# A nanobody against a SnoaL-like domain, mutation by mutation

A tryptophan in a proline-rich loop was the landmark of this site, and beside it lay a helical stretch bearing two aspartates and an arginine. The target was a SnoaL-like domain-containing protein from Actinomycetes, and the binder was a nanobody of 123 residues. Every structure and outcome here came from a prediction model, so each is a plausible estimate and none a measurement.

The target sequence: MPENPAALFRRATDLLLAHDMAGFTALYADDAVMEFPFVPPGWPQRLEGREAVESYLDGYTDRFDIQRVLDLVVHETTDPQVIVAELAIGGRVLPSGEAYTARYVAVLTVADDRIRHYRDYWNPLPLVAGTTGGSWGPSSPGTPVEGGNA

The starting nanobody: QVQLVESGGGLVQAGGSLRLSCAASGFTRSIKLMGWYRQAPGKEREFVAAIVWIEGSTYYADSVKGRFTISRDNAKNTVYLQMNSLKPEDTAVYYCAVATGYGLRREEDYDYWGQGTQVTVSS

Predicted starting complex, target first:
């Protein structure tokens, strides 16, 4: 296979850190599928096509200033097109400036130098738990946590 | 400028039907969630139904399940609420609401609200 899915995932992470959302969404195939197995009510479970991914991410950087990668572990699988990535990011919720961290697992299928499938196992528990008294952004791959702990 | 225009309210006999519409215009951000809330006199505004815009998943309050159906027309940025088997307790002002970010379908997660349309169900 000519491309390395781990290298593509690292490029995707670099684009997020640069706040280049157009570059990030361009990594998706035109007919890519993005899935969210652990979603609270009111969030999409499945996005079909790059246009849906673009719509999903529209306005993301208005609310979240991703500043650093705290941890990244990529696991190769027996299918050379498929990787499992463990990612932790840190940054700030806008406009408040509160620190946040987010940790999630992604399963990616890469073909023809494009993301074909992206399964995002983000953890919704901080979002659900925080709704009883917290003030934080309504859209996020991660929920602000007190103190920015990893 | 963002506008939400509700229509289709009115007076109807118990057991009857009405169809509400809400047309959204002037948005510069992608719509994430559209929904309906209602408020009866002297009561707090309560959730009725919502639809996840890009996926089409629907959610209903228990009190309206099986009687009300939410749907959308993506090309017109319009959401509909088909209300069947109406009861006097459905009498309320019905508000359209739009979220441009994701949240937990809570009232505070909606960024924009219409002015409301009156639904009156007589017995």
């Amino acid at each position: 296979m000519p491309e390395n899915p781990a290298a593509l995932f690292r490029r995707a992470t670099d684009l997020l850190l640069a706040h280049d959302m157009a570059g990030f969404t361009a990594l998706y195939a035109d007919d890519a599928v993005m899935e969210f197995p652990f979603v609270p009510p009111g969030w999409p479970q499945r996005l079909e096509g790059r246009e849906a991914v673009e719509s999903y991410l529209d306005g993301y950087t208005d609310r979240f200033d991703i500043q650093r990668v705290l941890d990244l572990v990529v696991h190769e699988t027996t299918d050379p097109q498929v990787i499992v990535a463990e990612l932790a990011i840190g940054g700030r919720v806008l406009p408040s400036g509160e620190a946040y961290t987010a940790r999630y697992v992604a399963v990616l299928t890469v073909a023809d130098d494009r993301i074909r499938h992206y399964r995002d196992y983000w953890n919704p528990l901080p979002l659900v738990a925080g709704t009883t008294g917290g003030s934080w952004g309504p859209s996020s791959p991660g929920t602000p946590v007190e103190g920015g702990n990893a | 400028q963002v506008q939400l225009v509700e229509s289709g309210g009115g007076l109807v006999q118990a057991g009857g039907s009405l169809r509400l519409s809400c047309a959204a215009s002037g948005f510069t951000r992608s719509i994430k969630l559209m929904g309906w809330y209602r408020q009866a006199p002297g009561k707090e505004r309560e959730f009725v139904a919502a639809i996840v815009w890009i996926e089409g998943s629907t959610y209903y309050a228990d009190s309206v399940k099986g009687r009300f159906t939410i749907s959308r027309d993506n090309a017109k940025n319009t959401v509909y609420l088909q209300m069947n088997s109406l009861k006097p307790e459905d009498t309320a002002v019905y508000y359209c609401a739009v979220a441009t970010g994701y949240g937990l379908r809570r009232e505070e997660d909606y960024d924009y609200w219409g002015q409301g349309t009156q639904v009156t169900v007589s017995s």

Residues are numbered sequentially along each chain, without an antibody numbering scheme. All mutations were in the binder, and each candidate was built from the best design so far and compared with it.

## 1. G103->S

We began in CDR3, where the backbone of G103 hydrogen-bonded to that tryptophan, the target's W43. In the G103->S variant, the binder's predicted hold on the target was weaker. Serine kept the hydrogen bond, but the binder's I54 lost contact with target P44. Even a small side chain may have disturbed the fit, and glycine stayed.

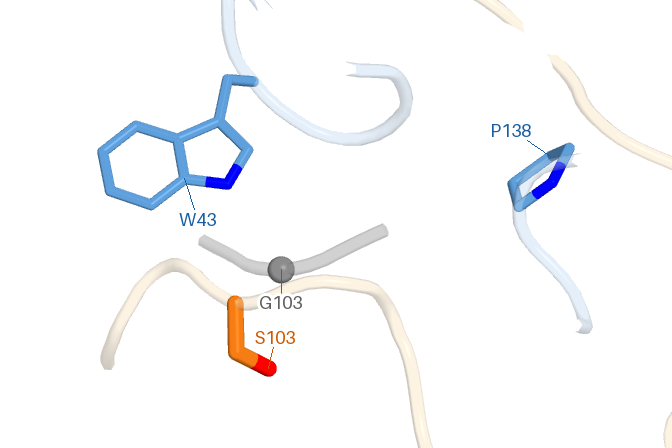
G103->S with target W43 and P138, showing the old side chain in gray, the new one in orange and target residues in blue. Dashes in these pictures mark polar contacts in a single prediction; some don't hold up in repeat predictions, and the text doesn't count them.

## 2. R29->K

In CDR1, R29 formed salt bridges with the target's D58 and D62 and lay against its G59. Under R29->K, computed binding was worse. The model could not place this candidate with confidence, and arginine was retained. Lysine preserves the charge, so the reach and broad hydrogen-bonding tip of arginine probably mattered too.

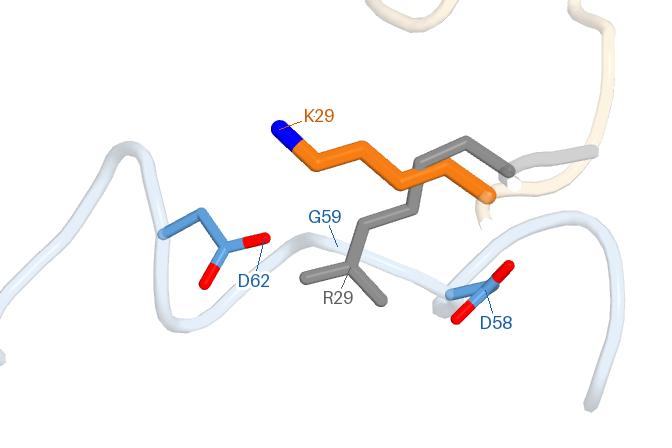
R29->K with target D58, G59 and D62.

## 3. L33->E, L104->I and D111->N

L33 in CDR1 grazed the target's G42, and D111 in CDR3 grazed its R63. L104, also in CDR3, packed against target P40, L127, V128 and T131. With these three mutations, the binder was predicted to grip the target better, and all were carried forward.

Neither E33 nor N111 made a steady contact, while I104 kept the nonpolar patch of P40, L127 and V128. The pose shifted: the binder's R29 gained packing on target D58 and its R105 a hydrogen bond to the backbone of target P41, while S30 and K32 in CDR1 lost some contacts. The new seating may have helped, but no single mutation could be credited.

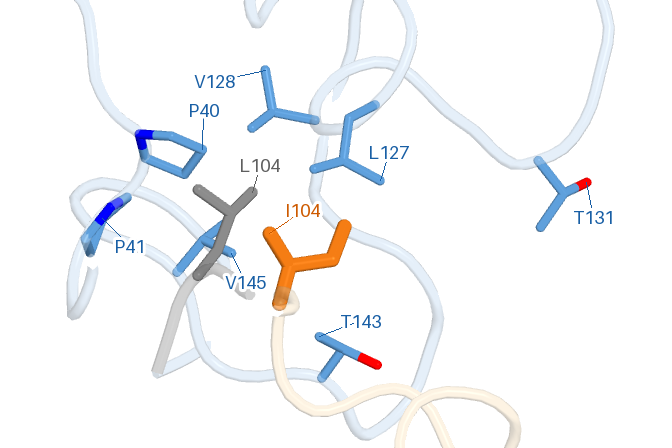
L104->I with target residues including P40, L127, V128 and T131.

## 4. G103->S

The serine mutation came up again on the new background, where the backbone of G103 still bonded to target W43. Put simply, G103->S was expected to make this binder stick far less tightly. This time no reliable pose emerged, and glycine remained. Both results suggested that the position needed glycine's small size or backbone freedom.

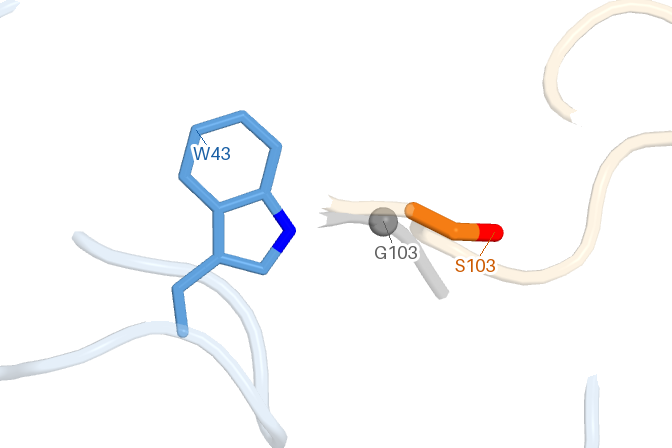
G103->S with target W43.

## 5. Y102->F

Next door in CDR3, Y102 packed against the target's W43, P44 and Y56. The Y102->F variant showed a large loss in predicted affinity. Its placement was uncertain, and it was dropped. Phenylalanine lacks only the hydroxyl, which may therefore have mattered, although tyrosine's packing contacts did not explain why.

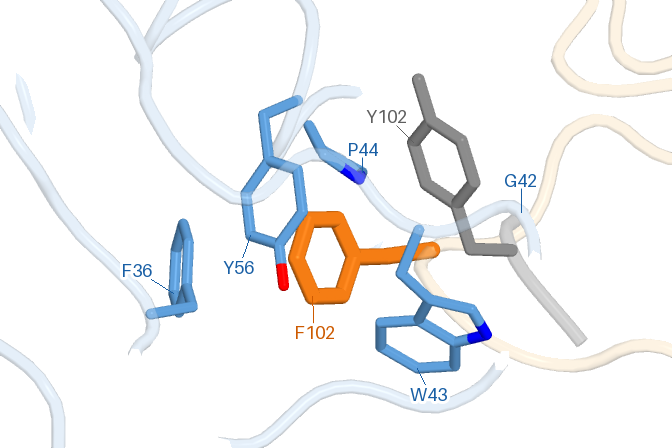
Y102->F laid onto the earlier design's pose, with target residues including W43, P44 and Y56.

## 6. R29->F, Y59->F and Y102->G

R29 had a salt bridge to target D62 and packed on D58 and G59. The binder's Y59, in CDR2, touched target P41 and hydrogen-bonded to the backbone of G42, while Y102 lay against target W43, P44 and Y56. Compared with the best design so far, this candidate was by far the weaker binder in the model. No convincing complex formed, and it was set aside. A charge, a hydroxyl and an aromatic ring had gone together, and any of them could have contributed.

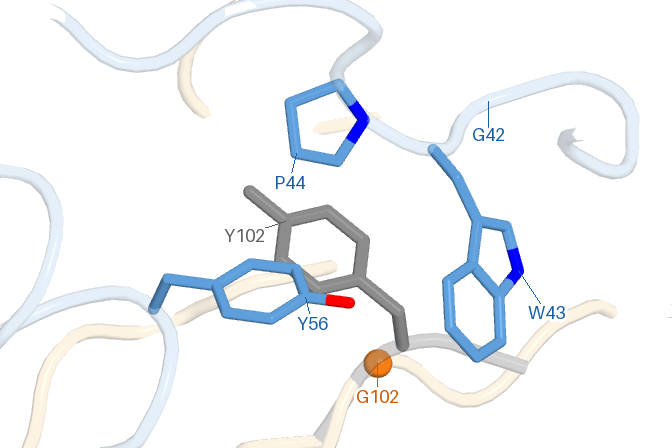
Y102->G laid onto the earlier design's pose, with target G42, W43, P44 and Y56.

## 7. Y102->P

Here proline alone replaced the tyrosine resting on target W43, P44 and Y56. In the Y102->P variant, the modelled hold on the target was much weaker. The pose was unresolved, so tyrosine stayed. Proline offers no aromatic face and constrains the backbone, both plausible handicaps here.

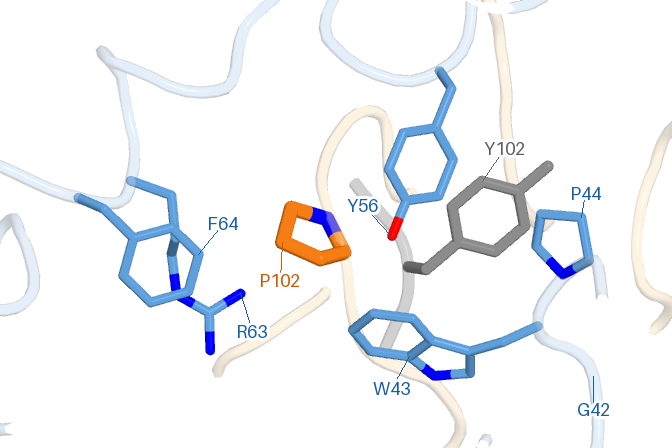
Y102->P laid onto the earlier design's pose, with target residues including W43, P44 and Y56.

## 8. S30->N, R105->S and R106->F

S30 in CDR1 hydrogen-bonded to the target's S55 and D58. In CDR3, R105 bonded to the backbone of target P41, and R106 sat near the like charge of target R63. Under these mutations, predicted binding was far worse. The model found no trustworthy arrangement, and none was kept. Any relief of repulsion at position 106 may have been outweighed by disrupted hydrogen bonds at the other two.

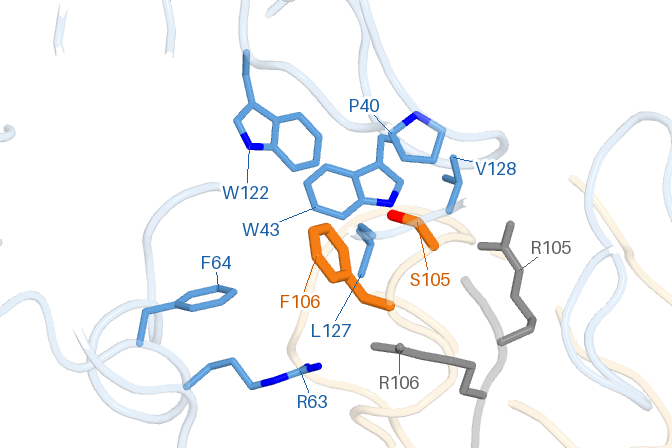
R106->F and R105->S laid onto the earlier design's pose, with target residues including P40, W43 and R63.

## 9. K32->V

K32 in CDR1 hydrogen-bonded to the backbone of target S55 and lay against Y56. With K32->V, the binder was computed to grip the target much worse. It had no dependable pose, and lysine was retained. Valine is short and its side chain cannot donate a hydrogen bond, so it likely fell short in both roles.

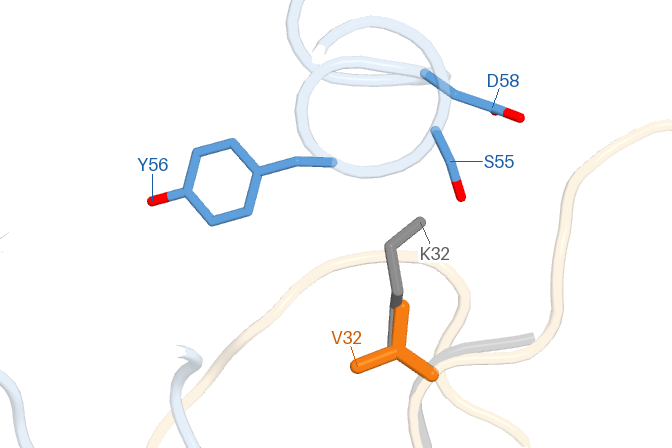
K32->V laid onto the earlier design's pose, with target S55, Y56 and D58.

## 10. V52->G, Y102->R and G103->A

V52 in CDR2 packed on the target's G42, Y102 on its W43, P44 and Y56, and G103 bonded to W43 through the backbone. These mutations were predicted to make the binder stick far less tightly. Docking was uncertain, and the candidate was discarded. Two of the positions had already proved sensitive, so the cost of losing valine could not be separated out.

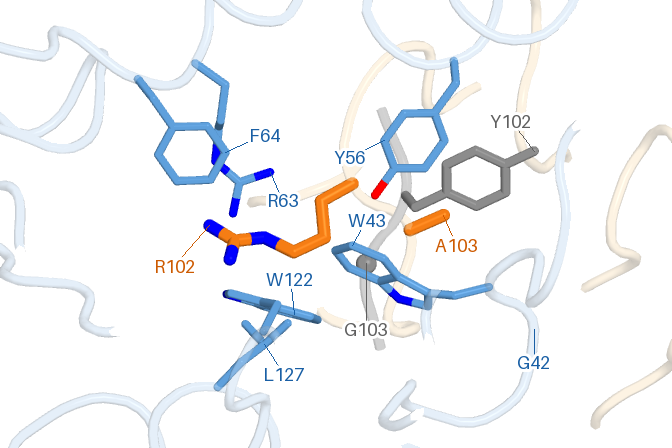
Y102->R and G103->A laid onto the earlier design's pose, with target residues including G42, W43 and Y56.

## 11. Y102->F, I104->T and R105->D

In CDR3, Y102 touched target W43, P44 and Y56, I104 covered target P40, L127 and V128, and R105 bonded to the backbone of target P41. This variant came out with a large loss in computed affinity. No firm pose appeared, and it went no further. Y102->F had been costly alone, so the result said little about a polar residue at 104 or a reversed charge at 105.

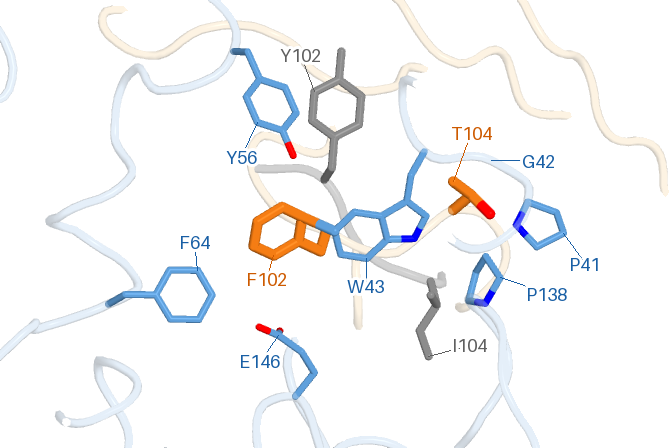
Y102->F and I104->T with target residues including P41, W43 and Y56.

## 12. R29->S, R105->M and D109->A

R29 formed a salt bridge with target D62, and D109 in CDR3 formed one with target R63. R105 bonded to the backbone of target P41. Against the best design so far, the candidate was predicted to be much the weaker binder. The model could not settle on a complex, and the mutations were dropped. Removing these charged partners together was the likely cause, though their shares were unknown.

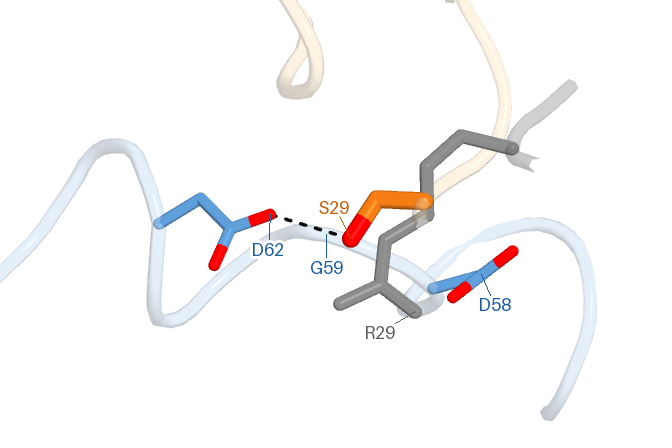
R29->S with target D58, G59 and D62.

## 13. Y102->N

Asparagine now replaced the tyrosine packed against target W43, P44 and Y56. In the Y102->N variant, the expected hold on the target was far weaker. Again the pose was in doubt, and tyrosine stayed. Neither a small polar group nor, earlier, a bare ring had sufficed, which suggested that the site wanted the whole tyrosine side chain.

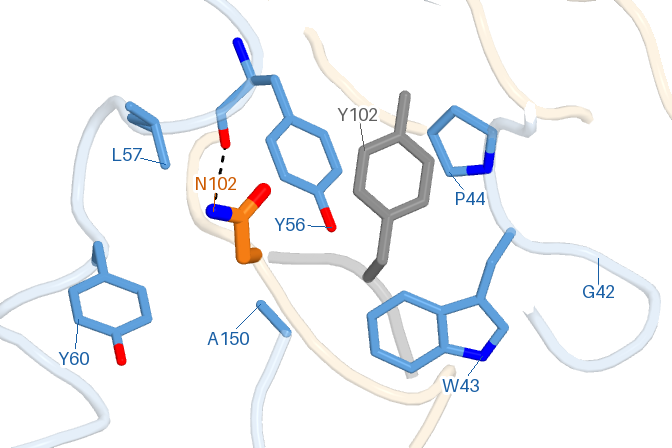
Y102->N with target residues including W43, P44 and Y56.

## 14. G101->W

G101, just before that tyrosine in CDR3, had no steady contact with the target. Under G101->W, predicted binding was better, and the tryptophan was carried forward. The pose shifted, and the new ring packed against target D62 and R63. Charged side chains also offer carbon surfaces to lie against, and the broad indole probably used surface that glycine had left uncovered.

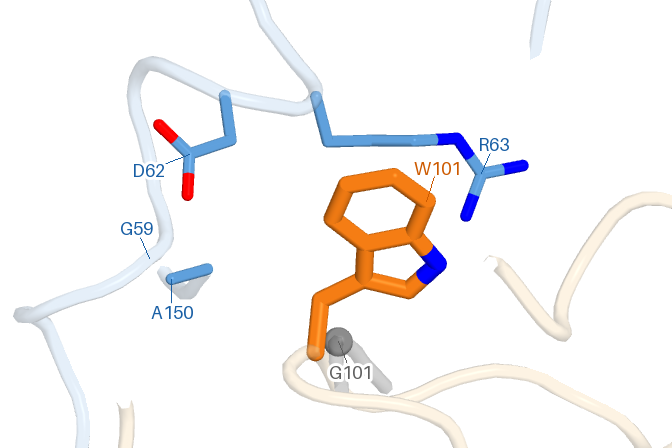
G101->W with target residues including G59, D62 and R63.

## 15. R105->S

This time R105, hydrogen-bonded to the backbone of target P41, was changed alone. With R105->S, the binder gripped the target far worse in the model, so arginine remained.

Serine only brushed S140, G142 and T143 near the target's C-terminus. The pose moved, and the binder's V52, Y59 and R29 lost their packing on target G42, P41 and G59, respectively. New contacts, including binder W101 on target Y56, evidently did not compensate. The long arginine seemed to help hold the nanobody against the proline-rich loop.

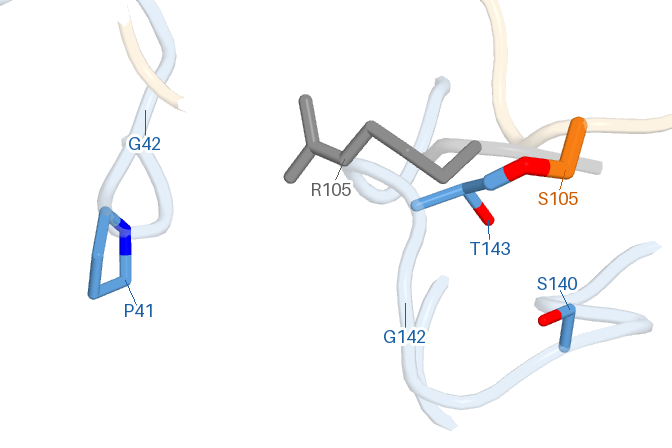
R105->S with target P41, G42, S140, G142 and T143.

## 16. R29->N, Y59->F and T100->S

R29 engaged target D58 and G59 and formed a salt bridge with D62. The binder's Y59 touched target P41 and bonded to the backbone of G42, while T100 in CDR3 skimmed target D58 and G59. Together, the mutations were predicted to make the binder stick less tightly, and they were not kept.

N29 retained the packing but had only a hydrogen bond to D62. F59 packed on P41 and G42 without a hydrogen bond, and S100 remained peripheral. As the pose shifted, the binder's W101 reached target Y56 and L57, but its K32 lost a salt bridge to target D58. Weakened polar contacts were a plausible cause, though no mutation was isolated.

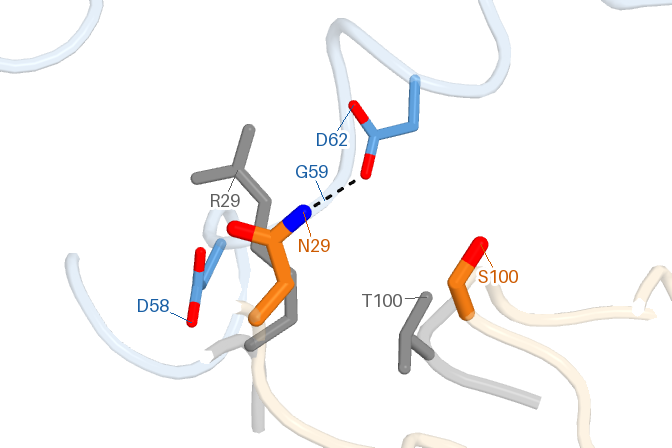
R29->N and T100->S with target D58, G59 and D62.

## What this target wanted

The best design overall was candidate 14, carrying L33->E, G101->W, L104->I and D111->N. Its predicted binding was far better than that of the start, and its interface was modelled with confidence.

The final sequence: QVQLVESGGGLVQAGGSLRLSCAASGFTRSIKEMGWYRQAPGKEREFVAAIVWIEGSTYYADSVKGRFTISRDNAKNTVYLQMNSLKPEDTAVYYCAVATWYGIRREEDYNYWGQGTQVTVSS

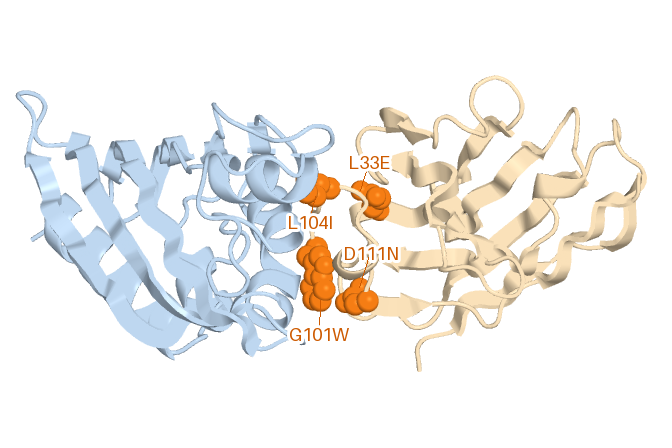
The final complex, with the target pale blue, the binder pale orange and side chains that differ from the start as orange spheres.

Along the target's helical stretch, the predictions favored arginine at binder position 29 facing D58 and D62, lysine at 32 reaching S55, Y56 and D58, and tryptophan at 101 lying on D62 and R63. Around the proline-rich loop, they favored tyrosine at 102 against W43, P44 and Y56, glycine at 103 bonding to W43, and arginine at 105 reaching the P41 backbone.

Other binder residues supported the interface but were never changed alone. Nonpolar I104 covered target P40, L127 and T131, while V52 and Y59 lay along the loop. S30 hydrogen-bonded to target S55 and D58, and D109 paired with target R63.

The predictions argued against adding a side chain at 103, shortening those at 32 or 105, and even the conservative mutations R29->K and Y102->F. They favored preserving those contacts and adding aromatic surface beside them, at position 101.